# Editing a minibinder against an ester cyclase

The target was an ester cyclase.

Target sequence: MDTIEKNKQTVIAFIQAMFTQGDLSAADTYLAADFVDHDPPLGFGGRDGLRDAAATFRVAFPDWHSDLMFLVAENDLVVEQFVASGTHQGEVMGVPGDGRTVTLPGINIFRLRDGRIVERWGRLDELGLLRQLGLVPTPVEA

Starting binder: SNERRAEEALELIADEETVEGMSDQERSIAAYAALYALRGTDDPGVKRAAARAYEVVVEKHEERRQ

This is the structural model for those sequences.
């Protein structure tokens, strides 16, 4: 298996373990010790930010999972377009779960080196998620 | 309504005992939600609830950083 294909498989495995199976040890398995997230989701920064986000989300959404839509790679970069989703069952921030299903579409760009993820850039529809959770109203359309 | 739903949720977030019980991660989400609500609506009830939620969350976050 060539390096590009190995890198694709590493990203698939990381996302599945962390964000679908809830295996938080995936951070140590797949991320480099000096991993940098350039676009921390909802402010979850630092090397442990993705693990902390996964843990926090699983409290509110015990069935959280990430569905791969598109996966492309070139050189040491892997781009993953996904739609994650879950059912709001757990209390978080003092707000009780209301049983509604939410979706979070997004794009992750990962750089790999020596079989580990060293960098991330991301564009996630965070506002859309907050609107679905009822924390931000949907705009009134004229 | 979406406005009343958001106002109620932001009032829950603004409760001082609730914010005291939040993790740092929860406070980060709450701060983002409050800011998005302040900028995303003209509803006075939502704006007031969001402003109060942001103030309480930021105040507690600063206290924990000390």

Every structure and outcome here was computed, and none rests on a binding measurement.

## 1. N2Q+A6R

Both edits fell in the binder's first helix, where Asn2 grazed the target's Pro137 and Thr138 and Ala6 rested on Pro137. The calculation strongly disfavored the pair, so the starting design remained the template, the running best on which each candidate was built. No reliable complex emerged. Arginine may have been too long for a spot that fitted a methyl group.

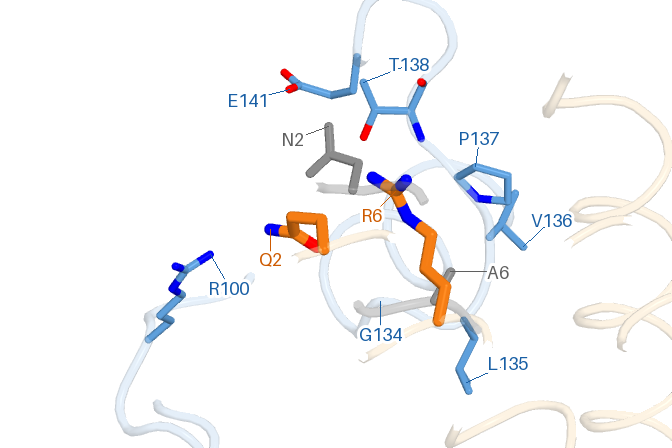
N2Q and A6R near the target's Pro137 and Thr138, with old side chains in gray, new ones in orange and target residues in blue. The close-ups each come from a single predicted structure, whose polar contacts are dashed; the discussion ignores those that don't recur across predictions.

## 2. Q25W+A33F

In the binder's third helix, Gln25 lay against the target's Phe44, and Ala33 against its Leu130 and Leu135. This candidate was predicted to diminish binding sharply and was dropped. It could not be placed with confidence. Aromatic rings suit greasy surfaces only where there is room, which either site may have lacked.

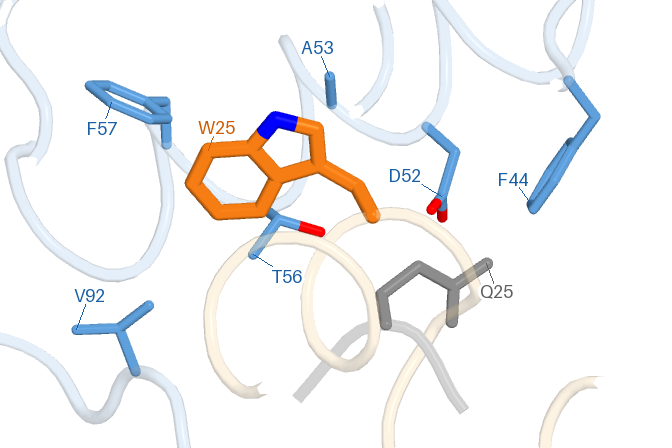
Q25W beside the target's Phe44, Asp52 and Thr56.

## 3. M22L+A33T

The binder's loop residue Met22 touched the target's Met93, while Ala33 faced the target's leucines. The pair was heavily disfavored and set aside. With no trustworthy model the cause was unclear, though threonine brings a hydroxyl to a nonpolar patch and is a poorer helix former than alanine.

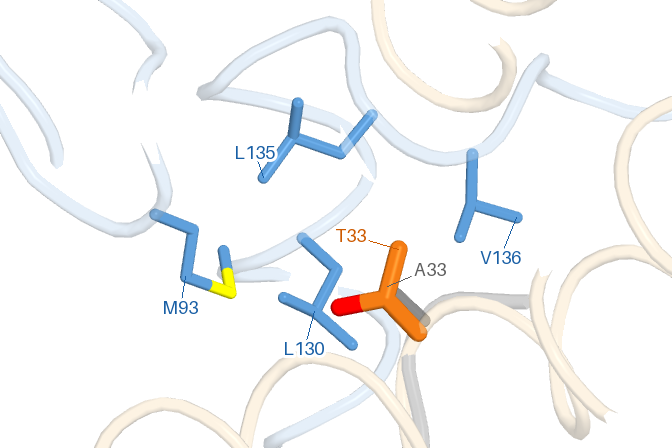
A33T with the target's Met93, Leu130 and Leu135.

## 4. M22W+Q25N

This candidate enlarged the binder residue touching the target's Met93 and shortened the one touching its Phe44. Predicted binding diminished greatly, and the template stayed. The binding mode was uncertain. Perhaps neither leucine nor tryptophan could mimic the flexible Met22, but neither was tested alone.

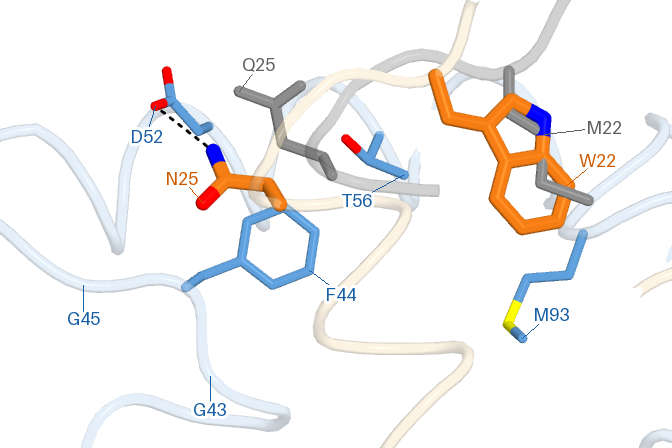
M22W and Q25N near the target's Phe44 and Met93.

## 5. N2R+R5H

Alongside the edit at the peripheral Asn2, histidine replaced the binder's Arg5. That arginine formed a salt bridge with the target's Asp98, hydrogen bonded to the Gln132 backbone, and lay against Gly134 and the like-charged Arg100. The calculation rejected the candidate by a wide margin and found no dependable placement. Histidine, shorter and mostly neutral, probably could not keep those polar links.

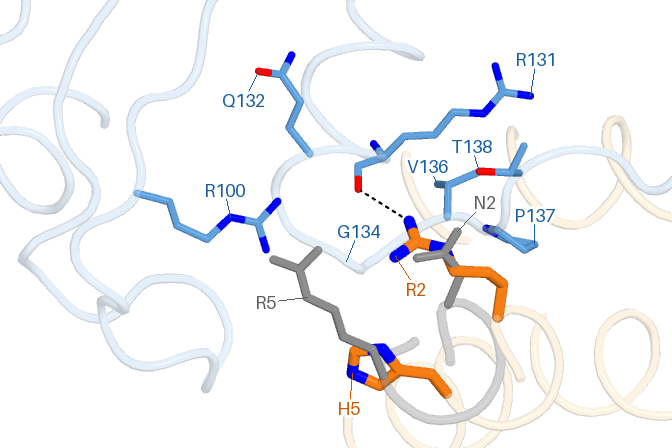
N2R and R5H with the target's Arg100, Gln132 and Pro137.

## 6. A6N+A37L

The binder's Ala6 sat on the target's Pro137, and Ala37, in the third helix, skimmed Leu135, Val136 and Pro137. Enlarging both was predicted to diminish binding severely, so neither edit was kept. The complex was poorly defined, possibly because this target loop needed to lie close to the helices.

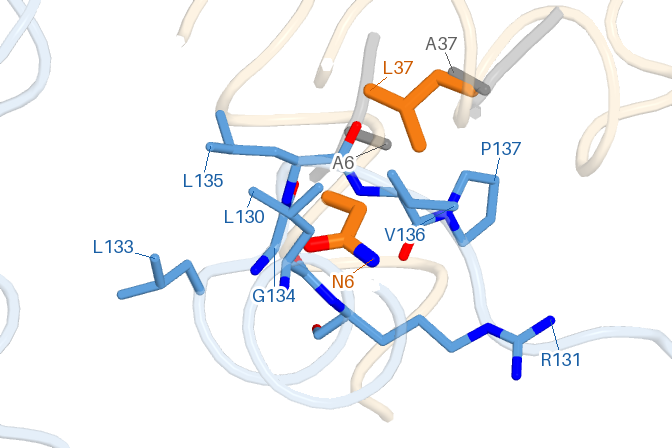
A6N and A37L, overlaid on the earlier design's pose, beside the target's Leu135, Val136 and Pro137.

## 7. Y32K+D42E

Tyr32, in the binder's third helix, covered the target's Leu42 and Gly43. The binder's own Asp42, in a loop, had no lasting target contact. The calculation favored this candidate, and it became the template.

Lys32 kept the Leu42 contact and added a salt bridge to the target's Glu126, while the binder's Ala37 settled against Val136. Lysine's hydrocarbon stem and charged tip suit a leucine with an acid nearby. That was the likelier source of the gain, since Glu42 still made no steady contact, but the edits were not separated.

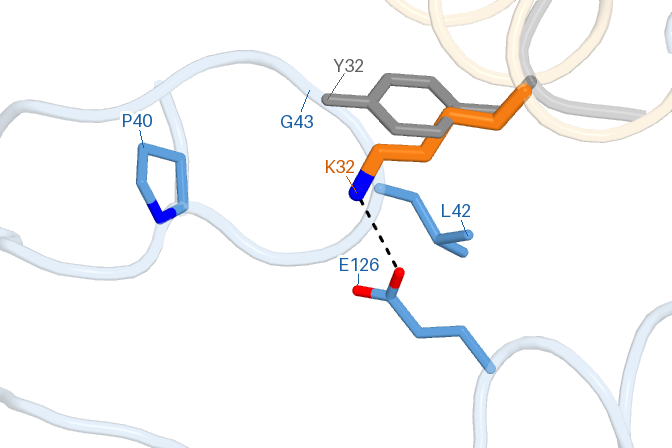
Y32K with the target's Leu42, Gly43 and Glu126.

## 8. N2D+E3L

Near the binder's N terminus, Asn2 now leaned on the target's Pro137, which Glu3 only brushed. A steep drop in predicted binding ruled the pair out. No credible pose was available to explain it. Acidic residues often stabilize a helix's first turn, so losing Glu3 may have mattered.

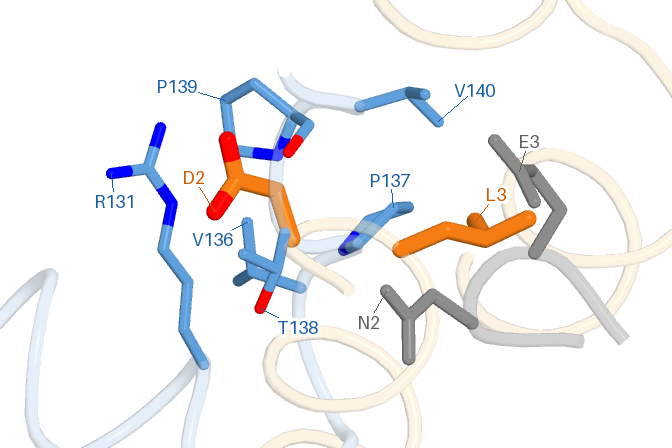
N2D and E3L, overlaid on the earlier design's pose, near the target's Pro137 and Thr138.

## 9. R5Y+A30G

These edits replaced the binder's Arg5, partner of the target's Asp98, and its Ala30, which lightly met Met93 from the third helix. The result was strongly disfavored and discarded, with no convincing complex. Tyrosine, like histidine before it, would forfeit arginine's charge, and glycine could have loosened the helix.

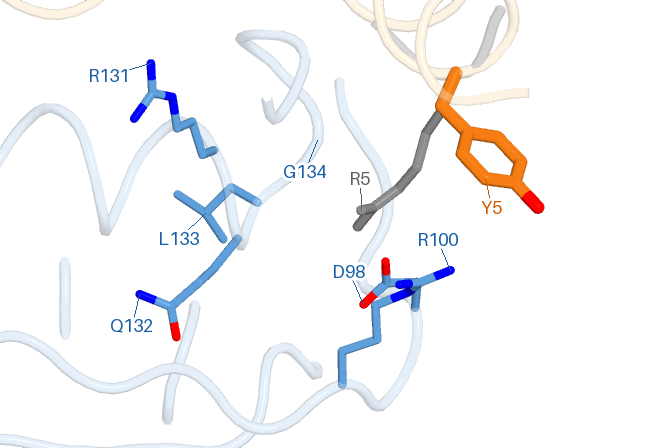
R5Y, overlaid on the earlier design's pose, with the target's Asp98, Arg100 and Gln132.

## 10. K32Y+A33G

The binder's Lys32, which touched the target's Leu42 and paired with Glu126, reverted to tyrosine, and Ala33 lost the methyl facing Leu130 and Leu135. Binding was predicted to diminish markedly, leaving the template unchanged. The pose was unreliable. Tyrosine had been compatible with the starting complex, so suspicion fell more on glycine, which would remove a nonpolar contact and destabilize the helix.

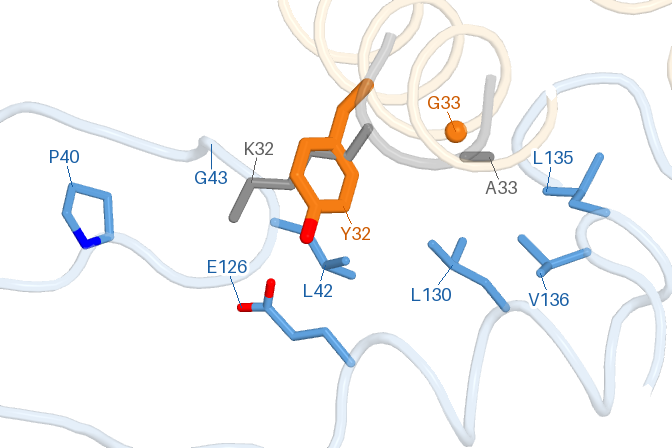
K32Y and A33G with the target's Leu42, Glu126, Leu130 and Leu135.

## 11. N2D+E8R

Aspartate again replaced the binder's Asn2 next to the target's Pro137, this time with a charge reversal at Glu8, a first-helix residue without steady target contact. The pair was predicted to boost binding and was carried forward.

Asp2 stayed on Pro137 and hydrogen bonded to both the backbone and side chain of the target's Thr138, a good match for a carboxylate acceptor. Arg8 remained off the interface, though an indirect contribution was possible. The result also cast suspicion on E3L in candidate 8.

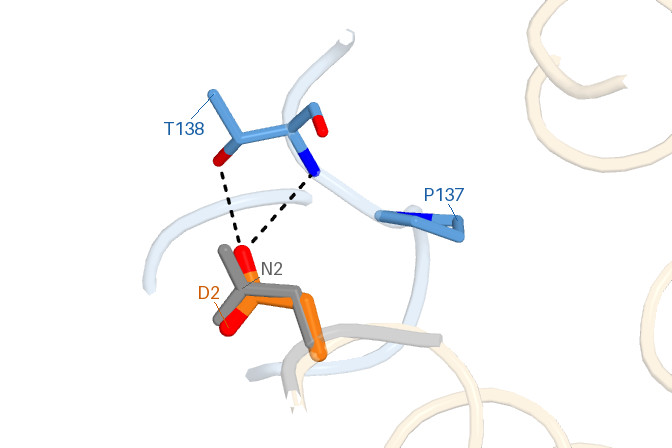
N2D beside the target's Pro137 and Thr138.

## 12. A6M+Q25F

In this template, the binder's Ala6 touched the target's Val136 and Pro137. Gln25 hydrogen bonded to the backbone of the target's Pro41 and Leu42 and lay against Asp52 and Ala53. The calculation heavily disfavored the candidate, and it was not kept.

Met6 additionally reached Leu135. Phe25 spread over Pro41, Leu42, Asp52, Ala53, Thr56 and Phe57, with a backbone hydrogen bond to Asp52. However, the glutamine's hydrogen bonds vanished, as did the hold of the binder's Asp2 on Pro137 and Thr138. The added bulk may have shifted the binder, trading well-placed polar bonds for surface contact.

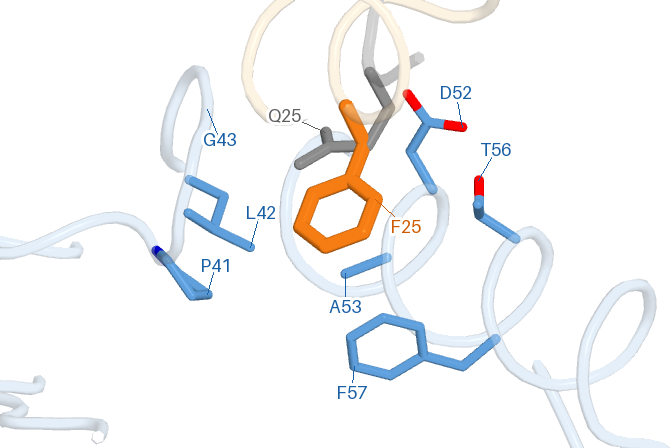
Q25F among the target's Pro41, Leu42, Asp52, Thr56 and Phe57.

## 13. A6H+E26V

Besides Ala6 on the target's Val136 and Pro137, this candidate altered the binder's Glu26, a third-helix residue that touched Val92 and Met93 and hydrogen bonded to the Met93 backbone. It was predicted to diminish binding greatly and was abandoned. No secure placement resulted. Valine's side chain cannot hydrogen bond, and histidine may have crowded position 6.

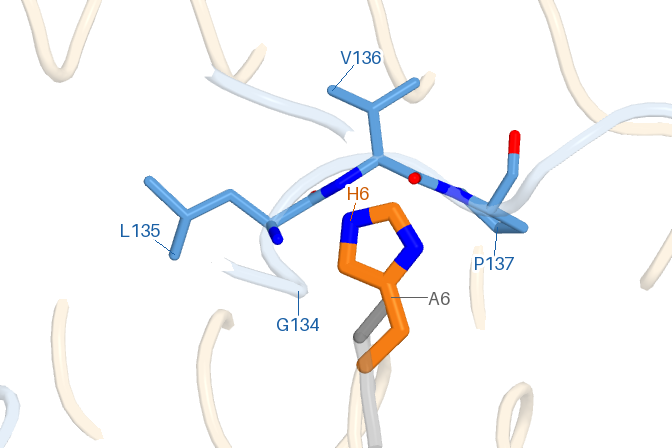
A6H, overlaid on the earlier design's pose, against the target's Gly134 to Pro137.

## 14. E3L+K32A

The binder's Glu3 glanced off the target's Pro137 and Val140, and Lys32 held the salt bridge to Glu126. The calculation came out firmly against this pair, so the template stood. The complex was too uncertain to interpret. Alanine could not reach Glu126, but E3L had appeared in an earlier large loss, and either edit could have been responsible.

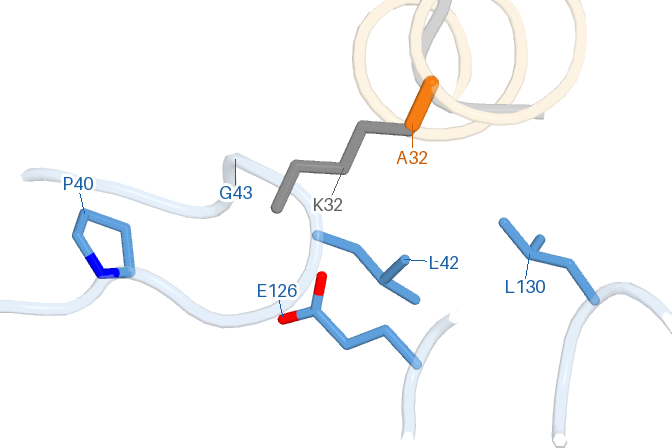
K32A with the target's Leu42, Glu126 and Leu130.

## 15. I29M+A37F

Along the binder's third helix, Ile29 contacted the target's Leu42 and Met93, and Ala37 contacted Val136. Predicted binding diminished substantially, and the candidate was dropped.

Met29 touched Met93 and Leu130, while Phe37 covered Leu135, Val136 and Pro137. Elsewhere the binder's Ile13, Ser23 and Gln25 gained contacts with the target's Met93, Thr56 and Phe57, respectively. But Asp2 lost Pro137 and the Thr138 backbone, and Arg5 slipped off Arg100. The ring may have wedged the target loop away from the first helix.

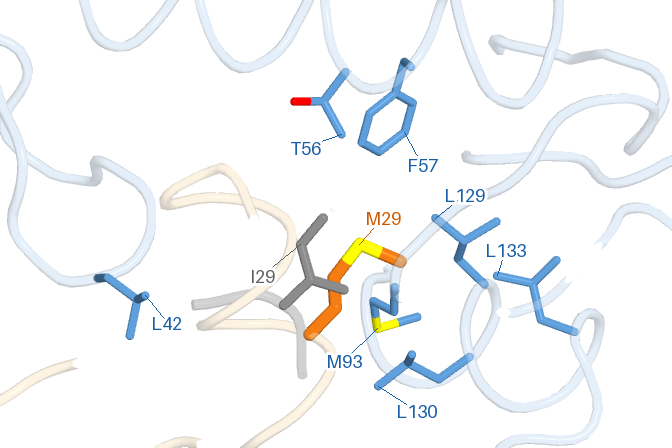
I29M among the target's Leu42, Phe57, Met93 and Leu130.

## 16. T18L+S28Y

Thr18, in the binder's second helix, only skirted the target's Met93 and Gly94, and Ser28, in the third, sat against Gly43. The pair was disfavored by a large margin and went no further. No well-defined complex was obtained. A rigid ring may have fitted badly so near the target's backbone.

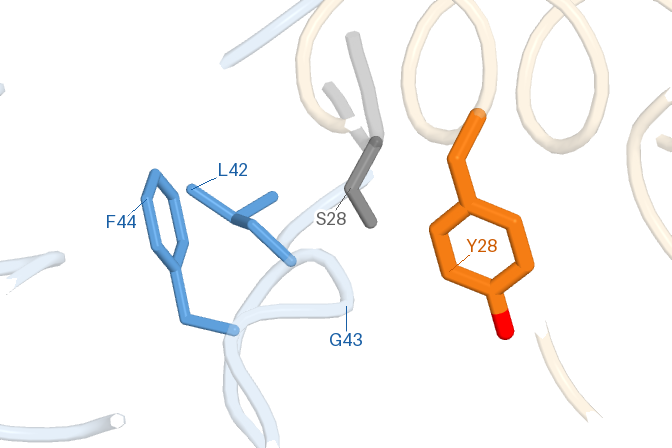
S28Y beside the target's Leu42, Gly43 and Phe44.

## 17. Q25G+S28Q

One edit removed the binder's Gln25 side chain, which bonded to the backbone of the target's Pro41 and Leu42 and touched Asp52 and Ala53. The other lengthened Ser28, beside Gly43. Together they were predicted to boost binding, giving a new template.

Gly25 just grazed the target's Phe44 and Thr56, while Gln28 hydrogen bonded to the Leu42 backbone and lay along Gly43 and Phe44. The binder's Ile29 exchanged Leu42 for Phe44 and Thr56, and Glu3 closed on Pro137. Asp24 lost Phe44, and Lys32 lost its salt bridge, so that bridge was apparently dispensable here. Plausibly, glycine made room while a flexible glutamine one turn along took over the backbone bonding.

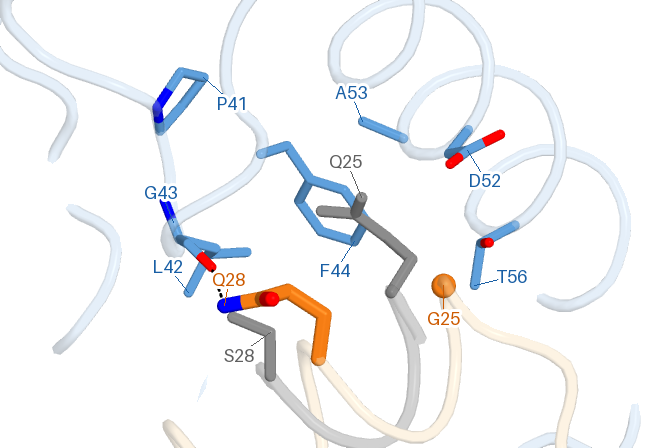
Q25G and S28Q with the target's Leu42, Gly43, Phe44 and Thr56.

## 18. A6I+K60V

Isoleucine replaced the binder's Ala6, against the target's Val136 and Pro137, and valine replaced Lys60, a fourth-helix residue with no persistent target contact. The calculation strongly disfavored the candidate, and the template was retained. Its pose was doubtful. Crowding at position 6 again seemed likely, although these beta-branched residues might also have strained their helices.

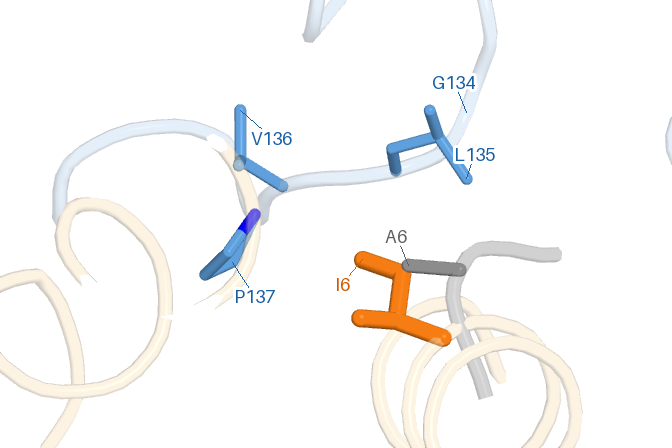
A6I next to the target's Leu135, Val136 and Pro137.

## 19. I29M+L35K

The binder's Ile29 now met the target's Phe44, Thr56, Phe57 and Met93, whereas Leu35, on the same helix, had no regular target contact. This pair was favored by the calculation and adopted.

Met29 reached across the target's Leu42, Phe44, Phe57, Met93 and Leu130, as a flexible nonpolar chain can. The binder's Ser23 and Gly25 backbone gained hydrogen bonds to Asp52, and Ala6 gained Leu135. Leu12, Glu26 and Gln28 lost contact with the target's Val95, Val92 and Phe44, respectively. Lys35 stayed clear of the target, so methionine was the more evident contributor. Its different fate in candidate 15 could reflect A37F or the earlier template.

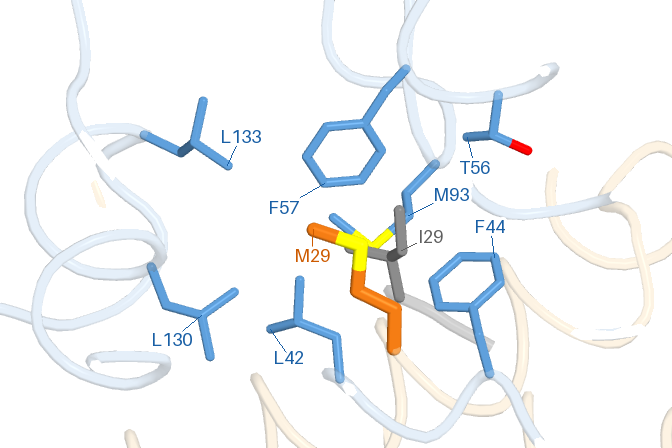
I29M surrounded by the target's Leu42, Phe44, Phe57, Met93 and Leu130.

## The best design

Candidate 19 was the best overall, carrying N2D+E8R+Q25G+S28Q+I29M+Y32K+L35K+D42E. It was predicted to boost binding greatly over the start, with a confidently modelled interface in which the binder's Lys32 again paired with the target's Glu126.

Final binder: SDERRAERALELIADEETVEGMSDGERQMAAKAAKYALRGTEDPGVKRAAARAYEVVVEKHEERRQ

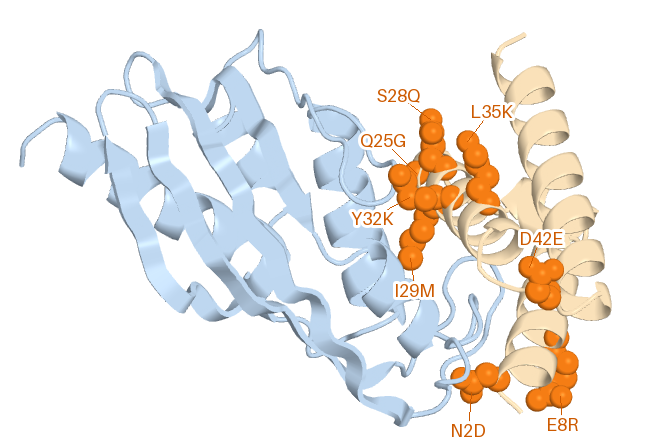
The whole final complex, with the target in pale blue, the binder in pale orange and side chains that differ from the start as orange spheres.

## What this target wants

Because edits came in pairs, single-position preferences remain inferences. The predictions favored a nonpolar center on the binder's third helix: flexible Met29 among the target's Leu42, Phe44, Phe57, Met93 and Leu130, small Ala33 on Leu130 and Leu135, and the unedited Tyr36 on Leu127, Leu130 and Val136. The binder's Ile13, Met22 and Ala30 also enclosed the target's Met93.

Around that center, they favored polar groups matched to specific target partners: Asp2 to Thr138, Arg5 to Asp98 and the Gln132 backbone, Ser23 to Asp52, Glu26 to the Met93 backbone, and Lys32 to Glu126. Glycine at binder position 25 was favored together with glutamine at 28.

The main thing to avoid was bulk against the target's Leu135 to Pro137 stretch, since every candidate that enlarged the binder's Ala6, Ala33 or Ala37 was strongly disfavored. So were those that replaced Glu3, Arg5, Met22 or Glu26, put aromatic rings at 25 or 28, or put glycine at 30 or 33. The predictions favored a close fit that preserved the first helix's polar bonds over a broader contact surface.